The binder, an antibody Fv, covered a patch of strands and adjoining loops on a DP-EP family protein from Aquimonas, where hydrophobic side chains lay among polar and charged ones. All structures and binding effects described here were computed, and none were measured.

Target sequence: MSQSISVSINGAFPDYGIAFSAEPSPVKQGKTETITYTMISRGFRIVGINVQRHPFDTSDQLTWAIPADQQSLILTDVNADPKQSIFCFEIVFSDTYGNQFSSKDPQVENDGIPPT

Starting design: VH: DVQLQESGPSLVKPSQTLSLTCSVTGDSVTRGIRSWIRKFPGNRLEYMGYVFSRGLTSYNPSLKSRISITRDTSKNQYYLDLNSVTTEDTATYYCANRMIAYWGQGTLVTVSA VL: DIVLTQSPATLSVTPGNSVSLSCRASQSIENNVHWYQQKSHESPRLLIKYASLRESGIPSRFRGRGRGTRFRLSINSVETEDFGMYFCQQSNQFIVTFGGGTKLEIK

In silico complex, binder last:
């Protein structure tokens, strides 16, 4: 499954406003989803990501890539754990002057196995 | 703008349950991670725990089974219950969103006979 | 638990001078360190996240650096509004922990 989210940036350094077209839908247990963030504002690059996993022992379920043109971020979320979890992340951007800044609150939720 | 506001009693007697409310405005309480943090006299900060989507919780082991964090989606609030308090639980209590947190104003709770 | 050790405990400075605050972790936390300012009777305010990224609205005189176990917060040309407590926090593993704080006070 795949999800596509547009990123727009307005304002001026150091007070850029960052907007996303949507939040990611939760990833169902046992599924793999690709979530692609695409920059639609001119003059900005996607240069990194910082990820927080909760619970902290939920490792290696989320990977990412930034293509060479730095105009997208491609997340791959493999929800293999039976327990519910959340990935909170911040996307790191750069303007044309090399000033770096980050988004606030993108997150993706991984559903657990439903109770029986 | 997201705002977090703590409310509850300022004085609790030893052995009672400390109960606090965090009222959330500008965001849904079901979004993300909702935390409680406390600051003791002498400026020591302690992360107490969180609740996140669909009610799953994670708690500081130092609180042993005394802590419960719950929420009420219809009121857009989440709650801290701390059982069997002692004077060592006197602190300023903050609600916070996420682990890298934007904090409420804080509420001082004194535990005293 | 990951222990964060902040130094110095108190730092006295004349406005206009620059300072550097230290936070040392008991094990590597990569860049998962965050800096807060707390003034009297206020809640903590996030300044720097992930070691070096300024939060929106934070003046450029605040700069963070470090990776692994050693982190610093620099304040260039301290202003009178900067006096107060400064805490570091790690989010590399649960349980989340904080440093003991550095008090920045007027000399």
């Amino acid at each position: 499954m795949s999800q596509s989210i547009s990123v727009s940036i307005n304002g001026a350094f150091p007070d850029y406003g960052i907007a996303f077209s949507a939040e990611p839908s939760p990833v169902k247990q046992g599924k793999t989803e690709t979530i692609t963030y695409t920059m639609i504002s001119r003059g900005f690059r996607i240069v990194g990501i910082n990820v927080q996993r909760h619970p902290f022992d939920t490792s290696d379920q989320l990977t990412w890539a930034i293509p060479a043109d730095q105009q997208s971020l491609i997340l791959t979320d493999v929800n293999a754990d039976p327990k519910q979890s959340i990935f909170c992340f911040e996307i790191v951007f750069s303007d044309t002057y090399g000033n770096q800044f980050s988004s606030k609150d993108p997150q993706v939720e991984n559903d657990g196995i439903p109770p029986t | 703008d997201v705002q977090l506001q703590e409310s509850g009693p300022s004085l609790v007697k030893p052995s009672q349950t400390l109960s606090l409310t965090c009222s959330v405005t500008g965001d849904s309480v079901t979004r993300g991670i909702r935390s409680w943090i406390r600051k003791f006299p002498g400026n020591r900060l302690e992360y107490m725990g969180y609740v996140f989507s669909r009610g799953l919780t994670s708690y500081n082991p130092s609180l042993k089974s005394r802590i419960s964090i719950t929420r009420d989606t219809s009121k857009n609030q989440y709650y801290l219950d701390l059982n069997s308090v002692t004077t060592e639980d006197t602190a300023t209590y903050y609600c916070a969103n996420r682990m890298i947190a934007y904090w409420g104003q804080g509420t001082l709770v004194t535990v005293s006979a | 638990d990951i222990v964060l050790t902040q130094s110095p405990a108190t730092l006295s400075v004349t406005p206009g001078n620059s300072v550097s605050l230290s936070c040392r972790a008991s094990q590597s936390i990569e860049n998962n360190v965050h800096w807060y300012q707390q003034k009297s009777h206020e809640s903590p305010r996030l300044l720097i996240k992930y070691a070096s990224l300024r939060e929106s609205g934070i003046p450029s005189r605040f700069r963070g650096r470090g990776r692994g176990t050693r982190f610093r917060l620099s304040i260039n040309s301290v202003e009178t509004e900067d006096f107060g407590m400064y805490f570091c926090q790690q989010s590399n593993q649960f349980i989340v922990t904080f440093g003991g704080g550095t008090k920045l006070e007027i000399k």

Numbering runs sequentially along each chain, without an antibody scheme. Binder residues are marked heavy or light; all others are the target's. Each variant was built on and compared with the baseline, the best design so far.

## Variant 1

The replacements were heavy I to G at position 33 and I to Q at 100, with light Y to P at 50 and V to P at 96. Heavy I33 had packed against H54 and I86, heavy I100 against Q52, and light Y50 against N50, Q52 and E90. Binding was predicted to diminish sharply, with no reliable pose. Lost packing and proline's backbone constraints may both have contributed.

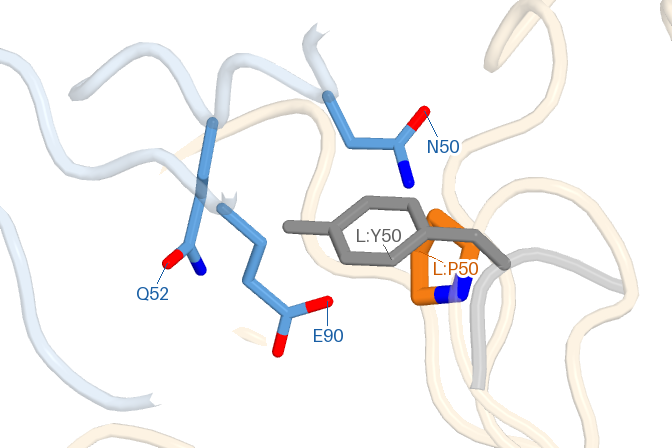
Light Y to P at position 50 near N50, Q52 and E90, with the old side chain gray, the new one orange and the target blue. Dashes in these pictures mark polar contacts in a single prediction; a bond that most other predictions lack is treated as absent in the text.

## Variant 2

Heavy R to K at position 31, S to A at 53 and Y to F at 102 accompanied light Y to L at 50. Heavy R31 had formed a salt bridge with E23, and heavy S53 a hydrogen bond with E109. The variant ranked far lower, its placement uncertain. Alanine lacks serine's hydroxyl, and leucine perhaps substituted poorly for a flat ring.

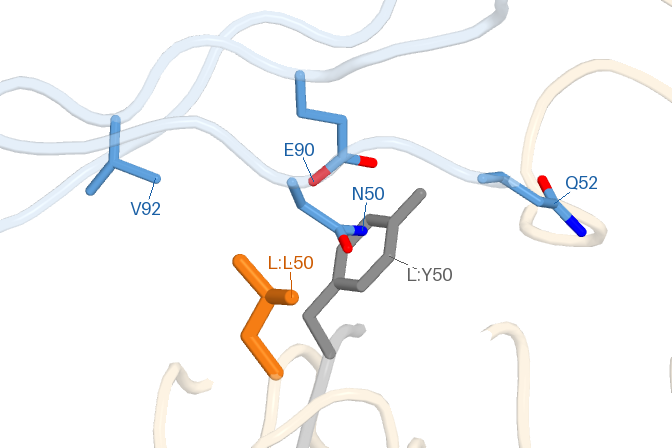
Light Y to L at position 50 beside N50, Q52, E90 and V92.

## Variant 3

All replacements were heavy: T to S at position 30, I to L at 33, R to W at 34 and I to L at 100. Only the isoleucines had steadily touched the target. The variant was predicted to bind much worse and had no dependable pose. Tryptophan may have disturbed the first heavy loop, but contacts offered no explanation.

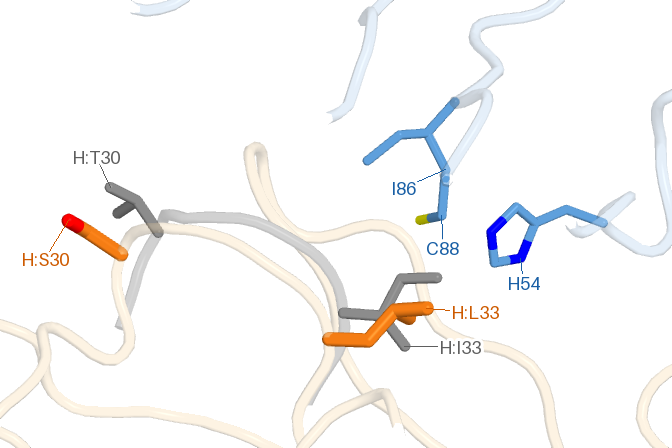
Heavy I to L at position 33 and T to S at 30, with H54, I86 and C88.

## Variant 4

Heavy Y to G at position 102 joined light K to R at 49, Y to A at 50 and F to G at 94. Light K49, a framework residue, had bonded to E90 and S102, while light F94 rested on F56. This set came out far behind in the prediction, without a settled pose. Stripping away aromatic rings probably cost packing.

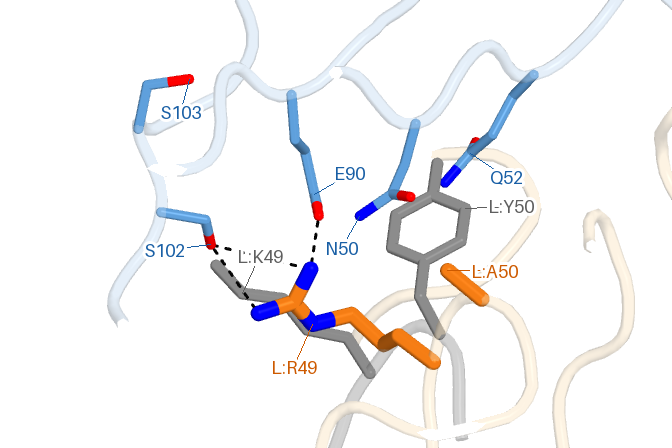
Light K to R at position 49 and Y to A at 50, near N50, Q52, E90 and S102.

## Variant 5

This variant combined heavy Y to F at position 50, R to K at 98 and Y to R at 102 with light Y to F at 50. Heavy Y50 had grazed H54 and P55; heavy R98 had bonded to D105 and the K104 backbone. The combination was predicted to be deleterious, and the pose shifted. Light F50 still met N50 and E90, but heavy K98 merely lay against D105, suggesting that arginine's broader charged group fitted better.

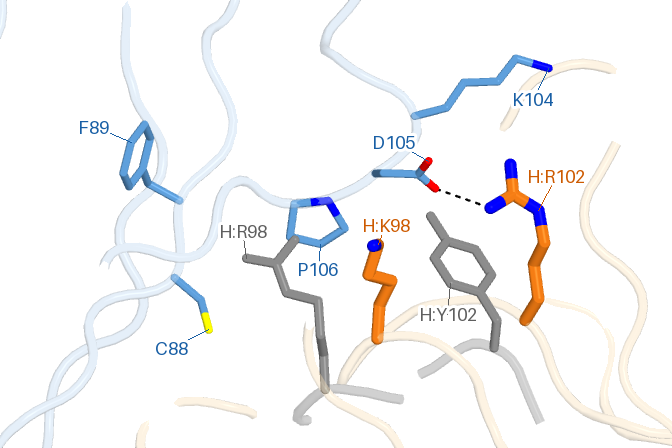
Heavy R to K at position 98 and Y to R at 102, near K104, D105 and P106.

## Variant 6

Heavy I to Y at position 33, L to K at 56 and A to Y at 101 came with light N to Y at 32. Heavy I33 had contacted H54 and I86, heavy L56 had touched Q84, and light N32 had hydrogen-bonded to Q52. Heavy A101 had no lasting contact. The set was predicted to boost binding and became the baseline.

Heavy Y33 packed on I86, and heavy K56 only brushed F56. Heavy Y101 hydrogen-bonded to E90, while light Y32 bonded to the V51 backbone and lay against V51 and R53. Tyrosine's reach and hydroxyl plausibly suited this mixed surface, though no replacement was tested alone.

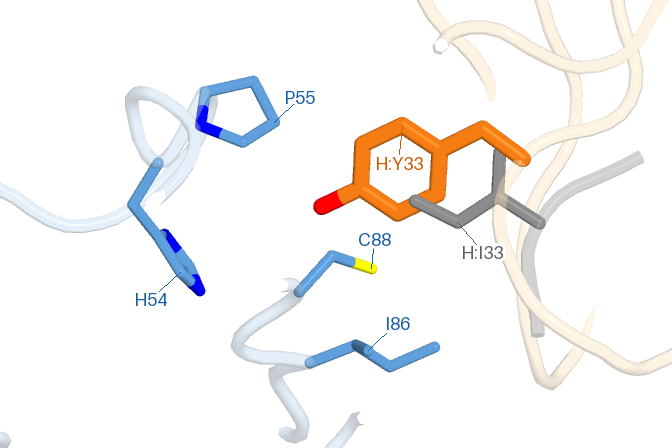
Heavy I to Y at position 33 among H54, P55, I86 and C88.

## Variant 7

Heavy F to Y at position 52 accompanied light Y to S at 50, S to K at 56 and F to Y at 94. Heavy F52 had packed against F56 and I86, light Y50 against N50 and E90, and light F94 against P55. Predicted binding fell steeply, leaving the pose unresolved. Hydroxyls at nonpolar contacts, or the missing light Y50 ring, could have been responsible.

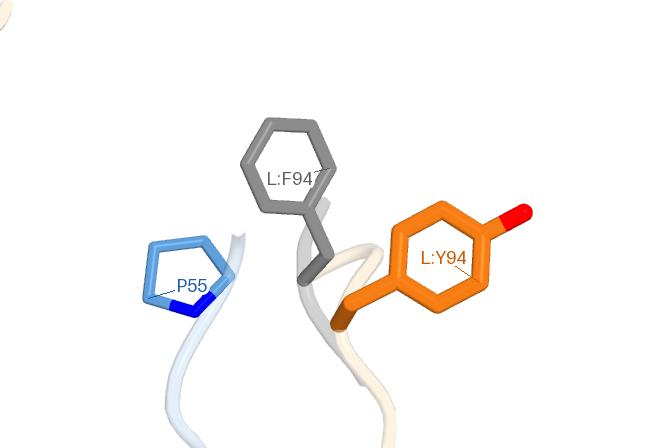
Light F to Y at position 94 beside P55, overlaid on the baseline pose.

## Variant 8

The replacements were heavy Y to R at position 50 and Y to M at 102, plus light N to T at 31 and S to Y at 56. Heavy Y50 now rested on P55 and F56, and light N31 hydrogen-bonded to N50. The variant ranked much lower and could not be placed reliably. Arginine's charge may have suited the hydrophobic P55 and F56 poorly.

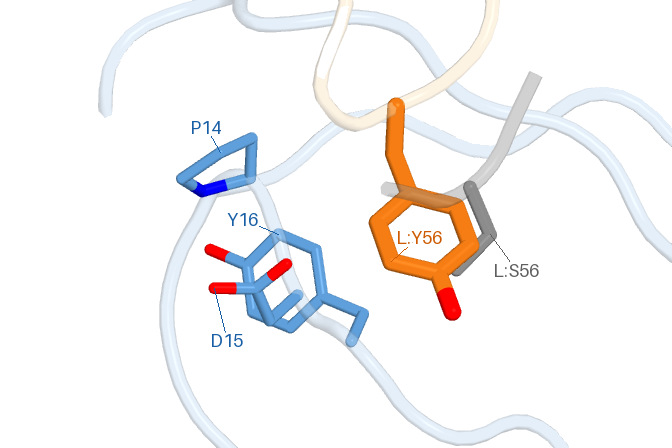
Light S to Y at position 56 near P14, D15 and Y16.

## Variant 9

Heavy Y to K at position 101 and Y to E at 102 joined light E to L at 55 and S to R at 56. Heavy Y101 had bonded to E90, and light E55 had paired with K104. The set was predicted to be strongly deleterious, with no trustworthy pose. Leucine could not keep the salt bridge, and glutamate near D105 may have been repelled.

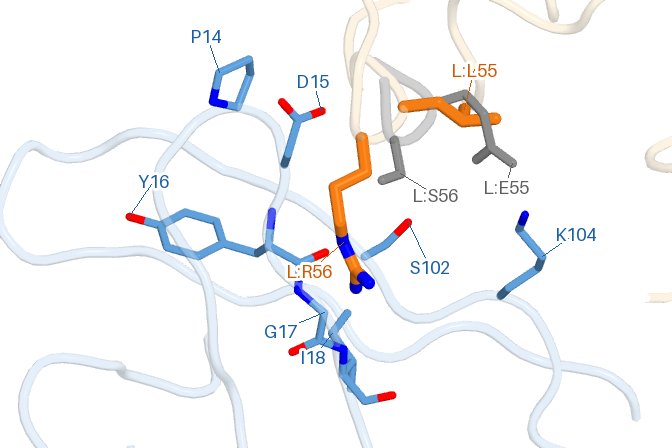
Light S to R at position 56 and E to L at 55, overlaid on the baseline pose near D15, Y16 and K104.

## Variant 10

Heavy R to K at position 31 came with light Y to G at 50, E to H at 55 and F to W at 94. Heavy R31 had bridged E23 and D105; the light residues had contacted N50 and E90, K104, and P55, respectively. The variant was predicted to bind far worse, without a clear pose. Weakened charge pairing and lost light Y50 packing were possible causes.

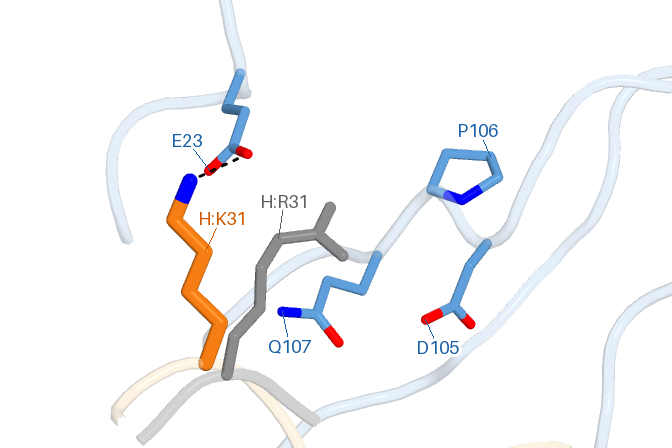
Heavy R to K at position 31 near E23, D105 and Q107.

## Variant 11

Heavy Y to F at position 33, S to P at 58 and Y to W at 101 accompanied light N to S at 92. Heavy Y33 had packed on I86, while heavy Y101 and light N92 hydrogen-bonded to E90 and R53, respectively. The variant came out behind in the prediction. Heavy F33 reached H54, I86 and C88, and heavy P58 met F56, but both hydrogen bonds disappeared. The added packing apparently did not compensate.

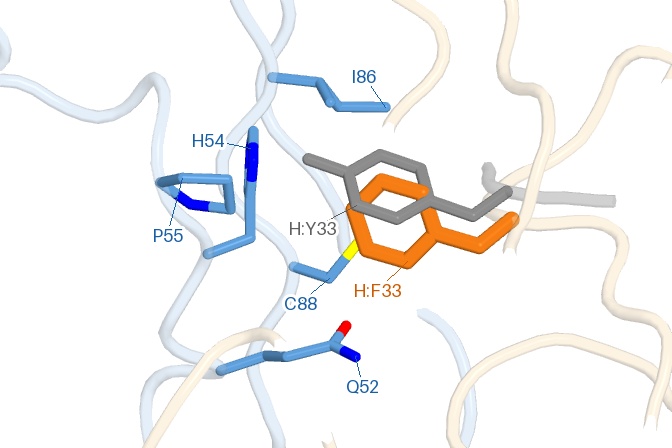
Heavy Y to F at position 33 among H54, I86 and C88.

## Variant 12

This variant carried heavy M to G at position 99 and Y to A at 101, with light Y to F at 32 and Q to E at 93. Heavy M99 had leaned on Q52, and the tyrosines had bonded to E90 and the V51 backbone. It ranked far lower, with no convincing pose. Neither alanine nor phenylalanine could supply those bonds, which probably mattered.

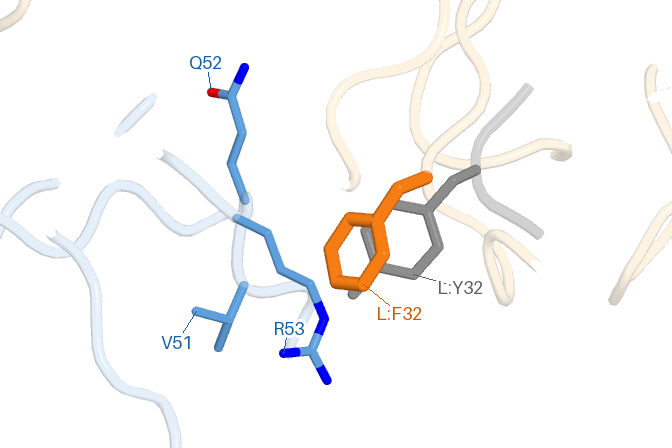
Light Y to F at position 32 beside V51, Q52 and R53.

## Variant 13

Heavy R to N at position 31, F to Y at 52 and K to R at 56 joined light K to Y at 49. Heavy R31 and light K49 had paired with acidic residues, and heavy F52 had covered F56 and I86. Binding was predicted to diminish greatly, and the pose became uncertain. Removing positive charges facing E23, D105 and E90 was a likely cost.

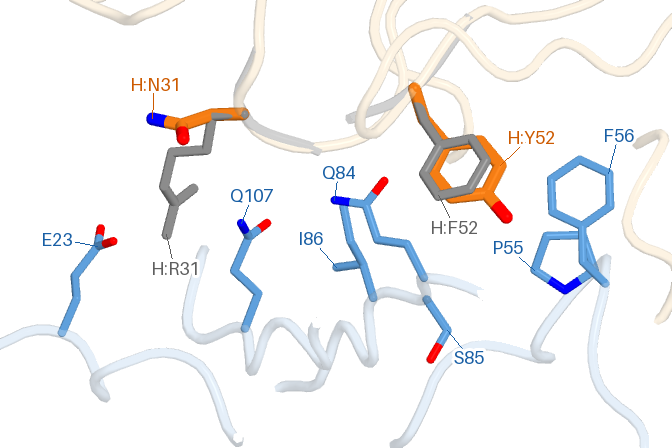
Heavy F to Y at position 52 and R to N at 31, overlaid on the baseline pose near E23, F56 and I86.

## Variant 14

Heavy G to T at position 32, Y to R at 33 and R to A at 54 came with light Y to Q at 32. The tyrosines had covered I86, V51 and R53, while heavy R54 paired with E109 and D111. The variant fell far behind in the prediction, lacking a credible pose. Losing both rings may have removed important packing.

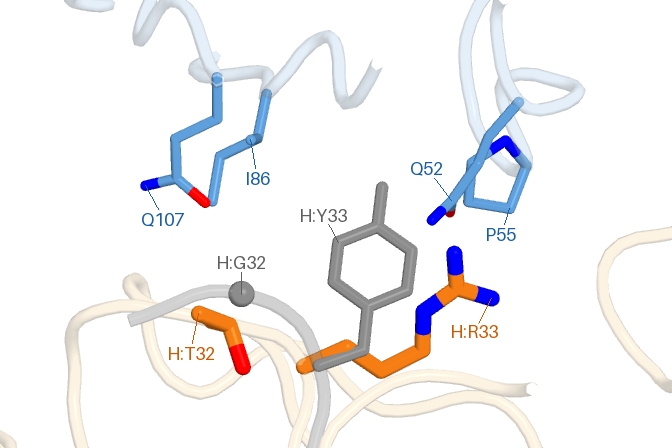
Heavy Y to R at position 33 and G to T at 32, overlaid on the baseline pose near P55, I86 and Q107.

## Variant 15

Heavy Y to F at position 50, R to N at 54 and S to Y at 58 accompanied light V to Y at 96. Heavy Y50 had packed on P55 and F56, heavy R54 had bridged E109 and D111, and heavy S58 had skimmed F56. Light V96 had no stable contact. The set was predicted to be beneficial and became the baseline.

Heavy F50 and heavy Y58 both packed on P55 and F56, heavy N54 met I86, and light Y96 hydrogen-bonded to the R53 backbone. Fuller coverage of this loop seemingly outweighed the lost salt bridges of heavy R54 and light E55, and reduced packing on E90.

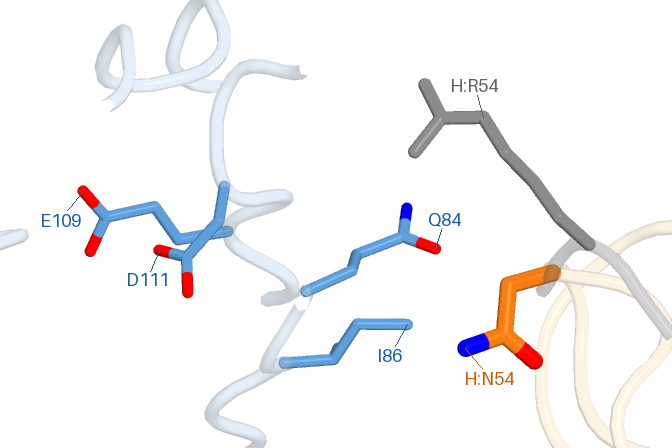
Heavy R to N at position 54 near Q84, I86, E109 and D111.

## Variant 16

The replacements were heavy Y to F at position 33 and Y to F at 58, with light L to I at 53 and R to T at 54. Heavy Y33 now hydrogen-bonded to H54, heavy Y58 covered P55 and F56, and light L53 touched V92 and Q100. The set was predicted to be neutral, so the baseline stayed. Heavy F33 packed on H54, F56 and C88, heavy F58 kept its partners, and light I53 met V92 and F101. Both hydroxyls seemed dispensable in this combination.

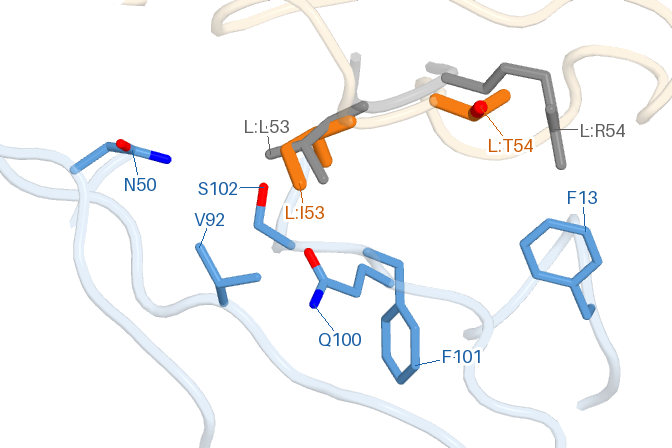
Light L to I at position 53 and R to T at 54, near F13, V92, Q100 and F101.

## Variant 17

Heavy F to W at position 52 and Y to F at 58 joined light E to Y at 30 and Y to V at 50. Heavy F52 had packed against F56, I86 and C88, light E30 had paired with R53, and light Y50 had touched N50. The variant was predicted to bind much worse, with no firm pose. Since heavy F58 had been tolerated, crowding by tryptophan or the light replacements seemed likelier causes.

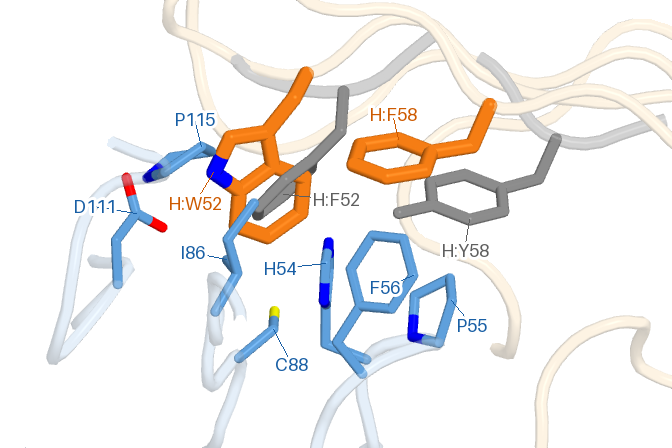
Heavy F to W at position 52 and Y to F at 58, near P55, F56, I86 and C88.

## Variant 18

Heavy Y to W at position 33 and F to I at 50 came with light N to L at 31 and Y to T at 50. The heavy residues had contacted H54, P55 and F56, and both light residues N50. The variant ranked far lower, its pose undetermined. Tryptophan may have been too bulky, and leucine could not hydrogen-bond to N50.

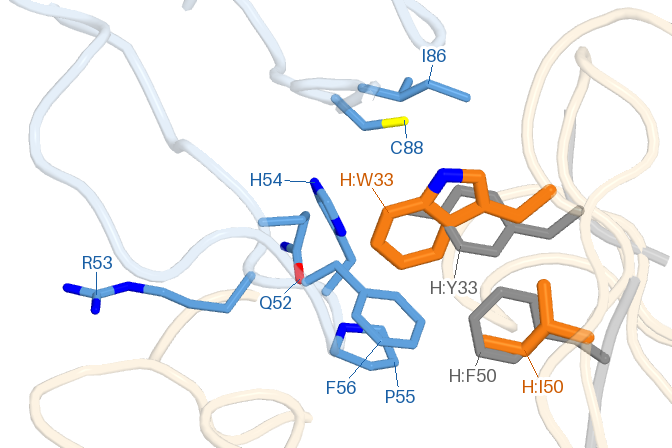
Heavy Y to W at position 33 and F to I at 50, near H54, P55, F56 and I86.

## What the predictions favored

Variant 15, which retained the replacements of variant 6, was the best design. It was predicted to bind far better than the start, with moderate confidence in its interface.

Final design: VH: DVQLQESGPSLVKPSQTLSLTCSVTGDSVTRGYRSWIRKFPGNRLEYMGFVFSNGKTYYNPSLKSRISITRDTSKNQYYLDLNSVTTEDTATYYCANRMIYYWGQGTLVTVSA VL: DIVLTQSPATLSVTPGNSVSLSCRASQSIENYVHWYQQKSHESPRLLIKYASLRESGIPSRFRGRGRGTRFRLSINSVETEDFGMYFCQQSNQFIYTFGGGTKLEIK

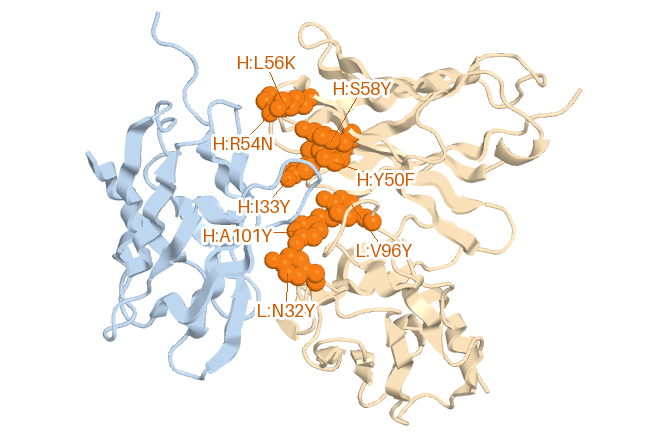
The final complex, with the target pale blue, the binder pale orange and side chains differing from the start as orange spheres.

Replacements always came in groups, so single-position preferences remained inferences. The predictions favored aromatic rings at heavy 33, 50, 52 and 58 and light 94, covering H54, P55, F56, I86 and C88. They favored tyrosines able to hydrogen-bond at heavy 101, toward E90, and at light 32 and 96, toward the V51 and R53 backbones. The preferred design also matched charges: heavy R31 with E23, heavy R98 with D105, light K49 with E90 and light E30 with R53.

Light N31 and light Y50 held N50, and every variant with a nonaromatic residue at light 50 ranked far lower. The predictions also argued against glycine or proline in place of packing side chains, arginine or tryptophan at heavy 33, and tyrosine or tryptophan at heavy 52.